An antibody Fv against a WGR domain-containing protein, round by round

A glutamate sat in an acidic loop of the target, a WGR domain-containing protein from Paenibacillaceae, with an aspartate next door and more carboxylates close by. That loop and the helices following it formed most of the site for a designed antibody Fv. Every structure and outcome described here came from a computational prediction, and nothing was measured in the lab.

The target sequence, which may be one domain of the protein: MMSIKYRNTCSDIEILVKHEESDAVAPYRVNIQSSKNPLSFGNNLASYDSEEQAVKTAEKLCGYYAAAKSNGYYMKGKAFTKPDCEDIEIADVLERDLNEDQFNSLLNRQSIEG

The starting design: VH: QVQLVQSGAEVKKPGSSVKVSCKASGGTIMNYRTSWVRQAPGQGLEYLGYIFPLLVTTNYNEKFKGRVTITADKSTSTAYMELSSLRSEDTAVYYCARRGASDANSKYGLTVWGQGTMVTVSS VL: DVVMTQSPLSLPVTLGQPASISCRSSQSLLDKDGDNELNWFQQRPGQSPRRLIYKGSNRSSGVPDRFSGSGSGTDFTLKISRVEAEDVGVYYCMQTEHPPFTFGQGTKLEIK

Predicted starting complex, target first:
Amino acid sequence: MMSIKYRNTCSDIEILVKHEESDAVAPYRVNIQSSKNPLSFGNNLASYDSEEQAVKTAEKLCGYYAAAKSNGYYMKGKAFTKPDCEDIEIADVLERDLNEDQFNSLLNRQSIEG
Amino acid sequence: QVQLVQSGAEVKKPGSSVKVSCKASGGTIMNYRTSWVRQAPGQGLEYLGYIFPLLVTTNYNEKFKGRVTITADKSTSTAYMELSSLRSEDTAVYYCARRGASDANSKYGLTVWGQGTMVTVSS
Amino acid sequence: DVVMTQSPLSLPVTLGQPASISCRSSQSLLDKDGDNELNWFQQRPGQSPRRLIYKGSNRSSGVPDRFSGSGSGTDFTLKISRVEAEDVGVYYCMQTEHPPFTFGQGTKLEIK
Repeated sequence: MMSIKYRNTCSDIEILVKHEESDAVAPYRVNIQSSKNPLSFGNNLASYDSEEQAVKTAEKLCGYYAAAKSNGYYMKGKAFTKPDCEDIEIADVLERDLNEDQFNSLLNRQSIEG
Repeated sequence: QVQLVQSGAEVKKPGSSVKVSCKASGGTIMNYRTSWVRQAPGQGLEYLGYIFPLLVTTNYNEKFKGRVTITADKSTSTAYMELSSLRSEDTAVYYCARRGASDANSKYGLTVWGQGTMVTVSS
Repeated sequence: DVVMTQSPLSLPVTLGQPASISCRSSQSLLDKDGDNELNWFQQRPGQSPRRLIYKGSNRSSGVPDRFSGSGSGTDFTLKISRVEAEDVGVYYCMQTEHPPFTFGQGTKLEIK
């Protein structure tokens, strides 16, 4: 049985924290899905043993998406994608533990310098 | 298509360090992962690690952790691999590799390779 | 570390005949998107490696269609439908699912 512990909608995406009762090790799943497709299964970006940690992670994702979008990236699966650039795995951005301004600054440096 | 041009062959003594360069010609390095792979004479390929300059993240093969350092310099479009505390078993050809801009985006793709740099460690 | 085991390690083949190389991994190479993170490389004598196959079965640009990859999870195969003289070299599988990334030992293809 899966239940929703957190939901936030930003632009055309929706970020969820789902609790999967059958997963004894890391039952709190952070998912991203289209806000326009109610039957979307979404993409699991990370799983945690703590609801608190999963929600903290989820709270950063709208900011990351906004920064990526303003720099010409779009989301494909579990990555931010831009033509002629290597994909930015969202999990790697999360591992860096950046805030939105820090992530935007890295993307702007790439964009400005070409 | 980007080309990777590496620095020339080196002969080193045990205990010293070597720093091999990998210049990306015809492209930027900031938004590409640059990987390093080595091959001892007559042996197979061994992965050392990568750098992703955009996020300032590195990933190192634990076998070399503490001895290998991978860096990048945006102003020169050059990645570097430095191996310290050299031993005779570090004698190998060292390659840099990454994907090209127009290549299909595959996870950690290695479609463009440098020409290789022979590092010989001898007393 | 994920161990990649290739078989055979030496493969003498008659020109025009098929060749098959096996690669087995100690852990599943399926990623969360359902893609197999398994690559095949060719290294001709005196040259840098060249990627032939990515994600288990996709040919890289410029690779002849006589090369094909198959398999999933832990068992993968590279096939050459008709071996040509230019195919001489060493072939490596490489996994990119579990850091540190690892290569198989190599399979040396020679013409009989």

Residues are numbered sequentially along each chain, not by an antibody scheme. At the start, the glutamate, target Glu86, formed a salt bridge and a backbone hydrogen bond with VH Arg33 in CDR-H1, and lay against VH Arg99 in CDR-H3. In CDR-H2, VH Leu54 rested on target Ile88, Leu106 and Gln110, and VH Leu55 on target Asp92 and Val93. Each round applied substitutions to the baseline, meaning the best design so far.

Round 1 paired VH N31L with VL P99K and gave a better predicted binder. In CDR-H1, VH Asn31 had touched target Gln110, and the leucine reached target Glu113 as well, perhaps because a nonpolar side chain could lie along the carbon stems of both. VL position 99, in CDR-L3, had no consistent contact as proline or lysine, and VH Leu55 lost its packing against target Asp92. Either substitution could have been responsible, and both entered the baseline.

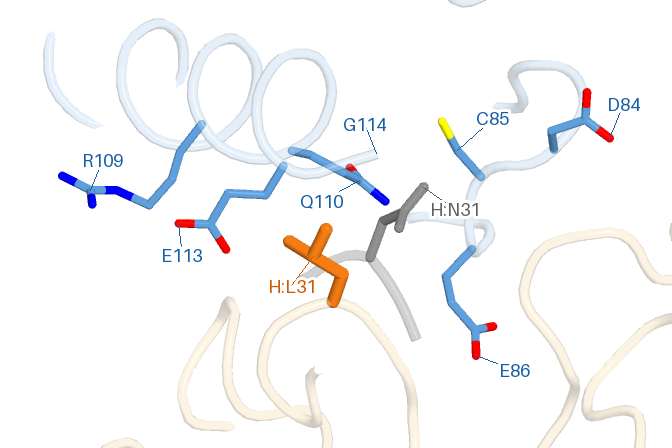
VH N31L near target Gln110 and Glu113, with the old side chain in gray, the new one in orange and target residues in blue. Throughout, dashed lines are the polar contacts of just the one model drawn; only those that persist from model to model count as bonds in the text.

Round 2, VH L54G/L55H, was predicted to weaken binding severely. VH Leu54 had leaned on target Gln110, and VH Leu55 had made a backbone hydrogen bond to target Arg96. The variant could not be placed reliably on the target. Glycine removed a side chain and histidine made its neighbour more polar, so CDR-H2 plausibly lost the greasy tip that suited the target's helices. The leucines stayed.

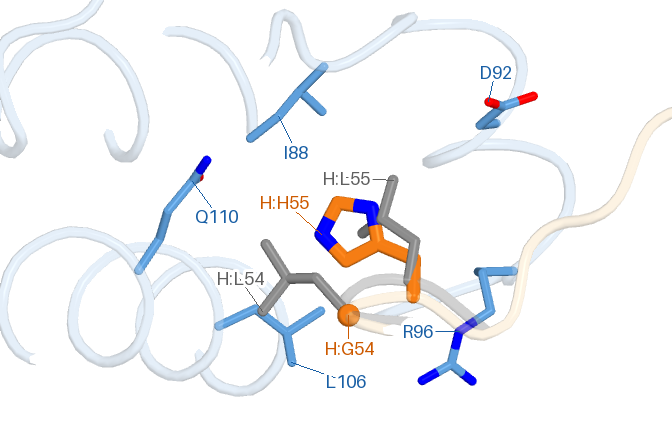
VH L54G/L55H laid onto the baseline's pose, with target Ile88, Asp92, Arg96, Leu106 and Gln110.

In round 3, VH Y32D/N105L with VL K55R made a far poorer predicted binder. Beforehand, VH Tyr32 in CDR-H1 had packed against target Glu86, VH Asn105 in CDR-H3 had no lasting contact, and VL Lys55 in CDR-L2 sat near the like-charged target Lys76. No trustworthy pose emerged afterwards. An aspartate beside the acidic loop was a likely source of repulsion, though it was never tested alone. None of the three was kept.

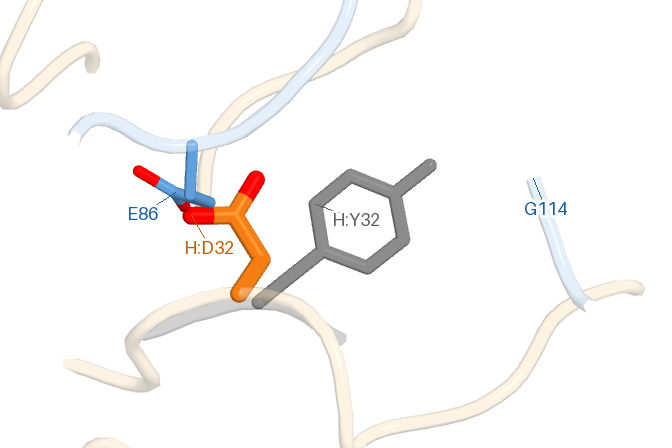
VH Y32D laid onto the baseline's pose, with target Glu86 and Gly114.

Round 4 tried VH R33K/L54E, and predicted binding weakened sharply. VH Arg33 had held target Glu86 while hydrogen bonding to the backbone of target Asp87, and VH Leu54 had met target Gln110. The variant's placement was too uncertain to read new contacts. Lysine kept the charge but may have been unable to reproduce arginine's spread of hydrogen bonds, while glutamate brought a charge to a partly hydrophobic spot. The baseline stood.

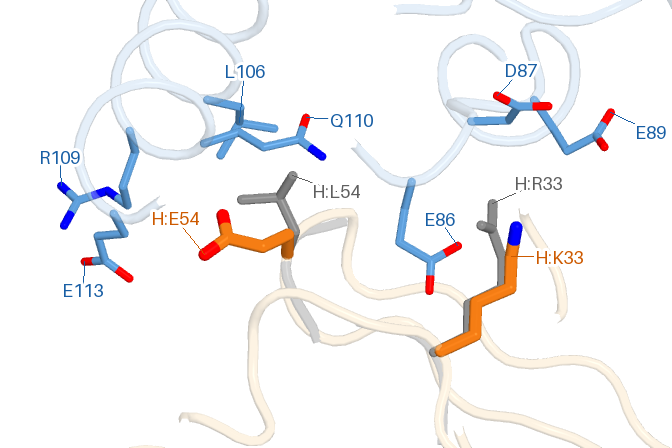
VH R33K/L54E laid onto the baseline's pose, with target Glu86, Asp87, Leu106 and Gln110.

Round 5 combined VH R99K with VL S60D and produced a poorer predicted binder. Where VH Arg99 had packed against target Glu86, the shorter lysine only grazed that residue and target Asp84. VL position 60, in CDR-L2, made no stable contact either way, and VH Leu55 regained target Asp92 and Val93. Positive charge alone may have been insufficient at VH position 99 without the packing, although the added VL aspartate could also have mattered. Both substitutions were dropped.

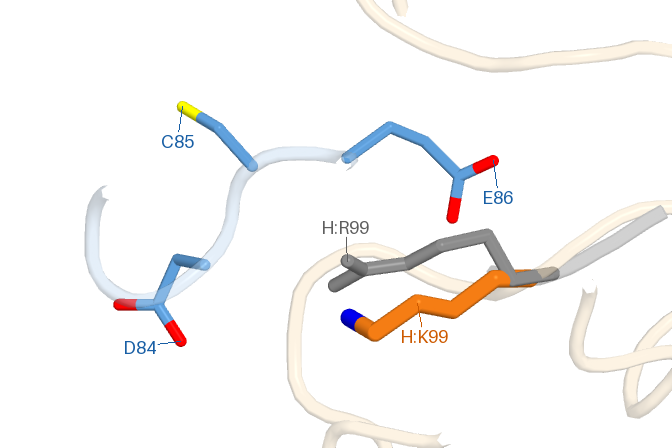
VH R99K beside target Asp84, Cys85 and Glu86.

Round 6, VH M30T/L31N/V56D, was predicted to strengthen binding. The restored VH Asn31 gave up the leucine's contact with target Glu113, but packed against target Gln110 and hydrogen bonded to its backbone, something a leucine side chain cannot do. VH Met30 had brushed target Glu113, whereas the threonine had no regular partner. In CDR-H2, VH position 56 only skimmed target Arg96 as either valine or aspartate. The hydrogen bond may have helped, but the three substitutions came together, and all were carried forward.

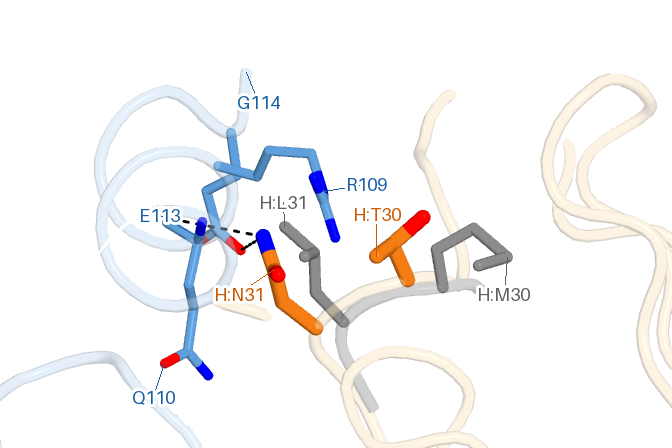
VH M30T/L31N near target Arg109, Gln110, Glu113 and Gly114.

With VH T57K/R99H in round 7, predicted binding hardly changed. VH Thr57 in CDR-H2 had rested on target Asp92, and lysine added salt bridges to that residue and target Glu95. VH His99 lost the arginine's hydrogen bond to the backbone of target Cys85 but, unlike the earlier lysine, still packed against target Glu86. The CDR-H2 leucines gained packing, while VL Lys32 lost a hydrogen bond to target Asn43. Gains and losses may have cancelled, and the baseline was retained.

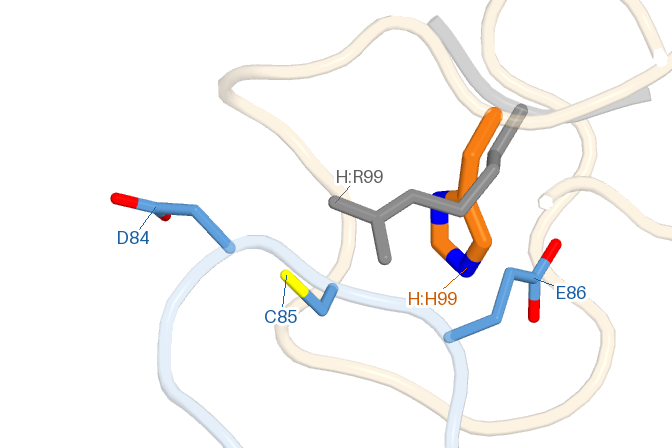
VH R99H beside target Asp84, Cys85 and Glu86.

Round 8 brought VH T57Y with VL K32S, and the result was a better predicted binder. Where threonine had touched only target Asp92, VH Tyr57 spread across target Asp92, Glu95 and Arg96 and hydrogen bonded to both acids, a reasonable fit for a broad ring with a hydroxyl. In CDR-L1, VL Ser32 kept the hydrogen bond to target Asn43 and settled against target Lys78, conceivably an easier neighbour for an uncharged residue. Elsewhere, both CDR-H2 leucines gained target Ile88 and VH Asp56 made a backbone hydrogen bond to target Arg96, while contacts with target Leu106 and Glu89 were lost. The pair joined the baseline with the credit undivided.

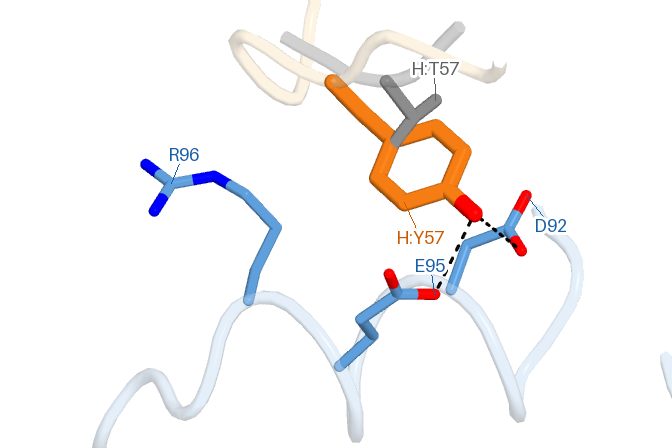
VH T57Y with target Asp92, Glu95 and Arg96.

Round 9, VH Y57T/N105H/K107R, left predicted binding about level. Back as threonine, VH position 57 touched only target Asp92. In CDR-H3, VH Lys107 had grazed target Glu89, and the arginine instead formed a salt bridge with target Asp87, while VH His105 lost the asparagine's faint contact with target Cys85. The salt bridge might have offset the missing tyrosine, but the pose also shifted, blurring the comparison. The variant was not adopted.

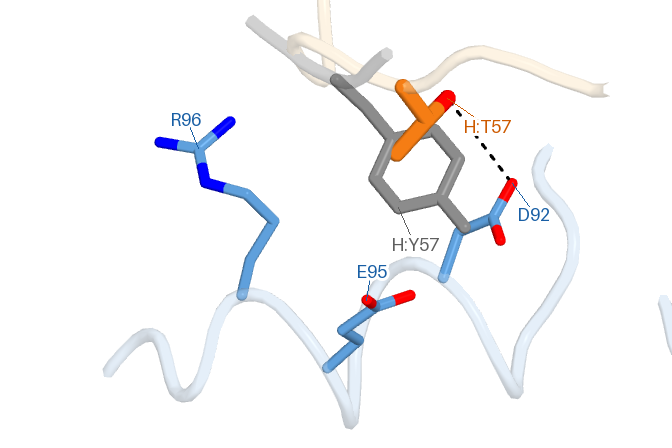
VH Y57T with target Asp92, Glu95 and Arg96.

In round 10, VH N31H/Y108H gave a comparable predicted binder. VH His31 lay against target Gln110 as asparagine had. In CDR-H3, VH Tyr108 had only glanced off target Glu89 and Asp92, and histidine made a hydrogen bond to the glutamate. Against that, VH Phe52 lost its packing with target Glu86, as did VL Ser32 with target Lys78, which may have evened things out. Neither substitution was kept.

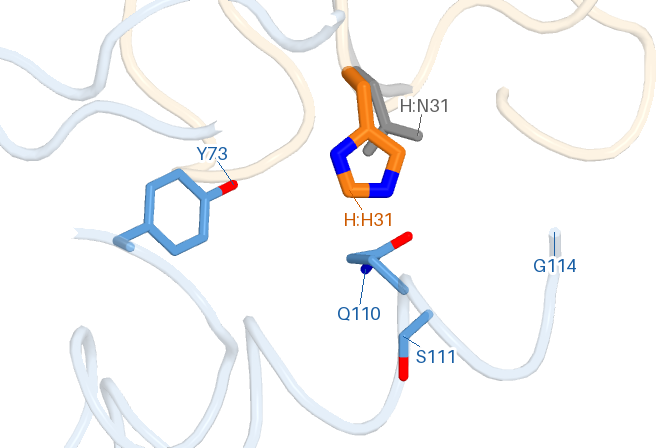
VH N31H near target Tyr73, Gln110, Ser111 and Gly114.

Round 11 tested VH Y57V/G100A/S102D, with little effect on predicted binding. Of the tyrosine's contacts, VH Val57 retained only the packing against target Asp92. In CDR-H3, VH position 100 remained without a steady partner, and VH Asp102 came lightly against target Asp84, where serine had no regular contact. Target Glu89 gained a hydrogen bond from VH Tyr108 and a salt bridge from VL Lys99, possibly in compensation. The baseline carried on unchanged.

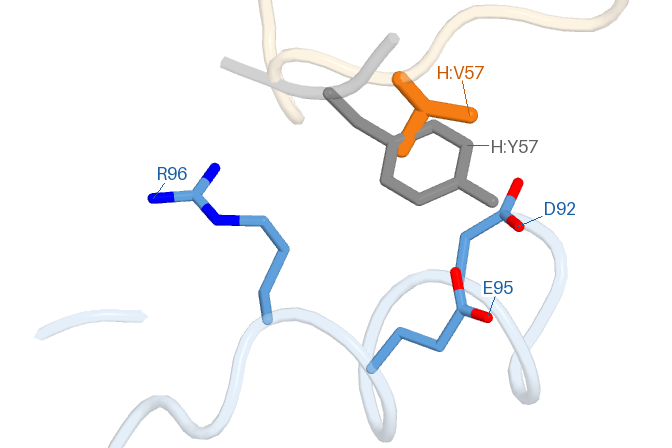
VH Y57V with target Asp92, Glu95 and Arg96.

Round 12 joined VH N31T/Y57T to VL S32D and was predicted to bind about as well as the baseline. VH Thr31 added target Glu113 to the asparagine's contact with target Gln110. VH Thr57 kept only target Asp92, and VL Asp32 traded the serine's hydrogen bond and packing for faint contacts with target Asn43 and Gly77. The pose moved, and the contacts did not explain why replacing both round 8 residues cost so little. The variant was set aside.

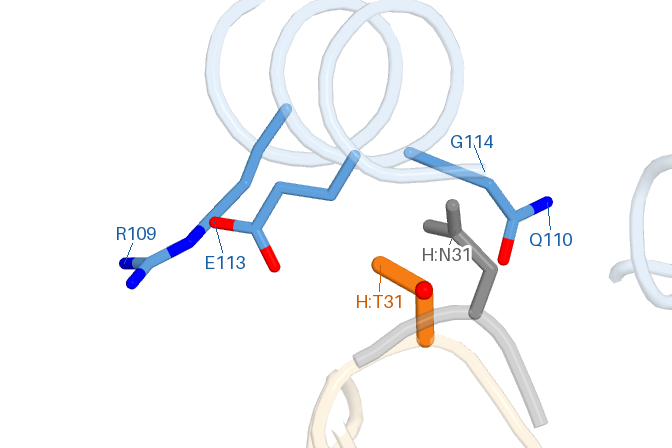
VH N31T near target Arg109, Gln110, Glu113 and Gly114.

In round 13, VH F52W/Y57F made neither a better nor a poorer predicted binder. VH Phe52 in CDR-H2 had covered target Glu86, and the larger tryptophan extended to target Asp87 and Ile88. Lacking a hydroxyl, VH Phe57 lost the tyrosine's hydrogen bonds but lay against target Asp92, Val93 and Arg96. Broader packing and new backbone hydrogen bonds from VH Pro53 and Leu54 to target Arg109 may have made up the difference. The baseline remained in place.

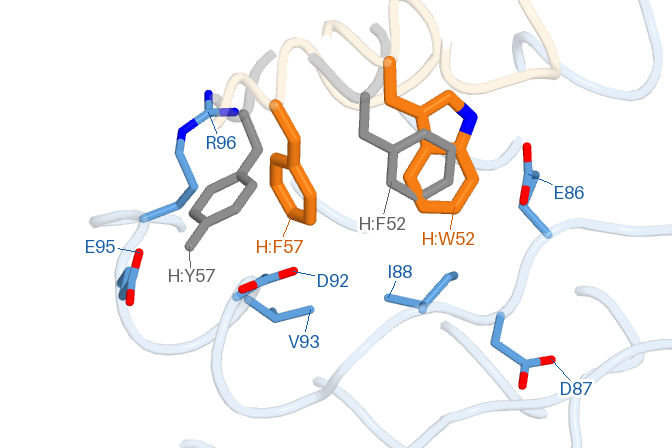
VH F52W/Y57F with target Glu86, Asp87, Ile88, Asp92, Val93, Glu95 and Arg96.

Round 14, VH Y32F/Y57T, left predicted binding essentially where it was. VH Phe32 only brushed target Glu86, where tyrosine had packed, and VH Thr57 again kept just target Asp92. The pose shifted, and VH Asn31 gained hydrogen bonds to target Glu113 and the backbone of target Arg109. Set beside round 3, this suggested that an uncharged ring at VH position 32 mattered more than its hydroxyl. These substitutions were not carried forward.

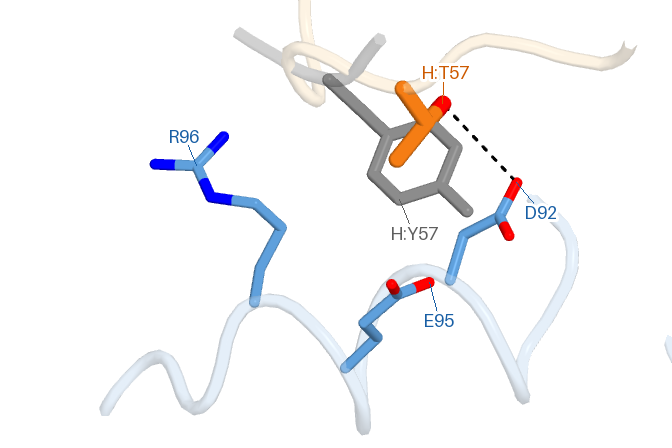
VH Y57T beside target Asp92, Glu95 and Arg96.

The best design overall was the one from round 8, which differed from the start by VH M30T/V56D/T57Y and VL K32S/P99K. It was a far better predicted binder than the starting design, although its modelled interface carried only moderate confidence. In that model, VH Thr30 hydrogen bonded to target Glu113 and VL Lys99 formed a salt bridge with target Asp92, contacts neither had shown on arrival.

Its sequence: VH: QVQLVQSGAEVKKPGSSVKVSCKASGGTITNYRTSWVRQAPGQGLEYLGYIFPLLDYTNYNEKFKGRVTITADKSTSTAYMELSSLRSEDTAVYYCARRGASDANSKYGLTVWGQGTMVTVSS VL: DVVMTQSPLSLPVTLGQPASISCRSSQSLLDSDGDNELNWFQQRPGQSPRRLIYKGSNRSSGVPDRFSGSGSGTDFTLKISRVEAEDVGVYYCMQTEHKPFTFGQGTKLEIK

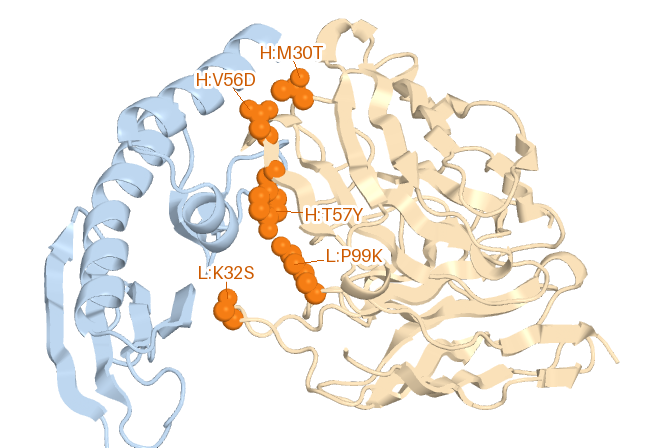
The whole final complex, with the target in pale blue, the binder in pale orange and the side chains that differ from the start as orange spheres.

The predictions favored a binder that held the acidic loop and the adjoining helices together, though every round changed several residues, so each preference remained an inference. Around target Glu86, they favored arginine at VH 33, an aromatic ring at VH 32 and VH 52, and a side chain at VH 99 that kept its packing, as arginine and histidine did. Near target Ile88, Phe103 and Gln110, they favored leucines at VH 54 and 55. There was more freedom at VH 57, facing target Asp92, Glu95 and Arg96, where the best design had tyrosine but variants with threonine, valine or phenylalanine kept pace. VH 31 and VL 32 were also tolerant. The changes to avoid were those found in the poorer predicted binders: stripping the CDR-H2 leucines or making them polar, placing an acid at VH 32, and swapping either arginine beside target Glu86 for lysine.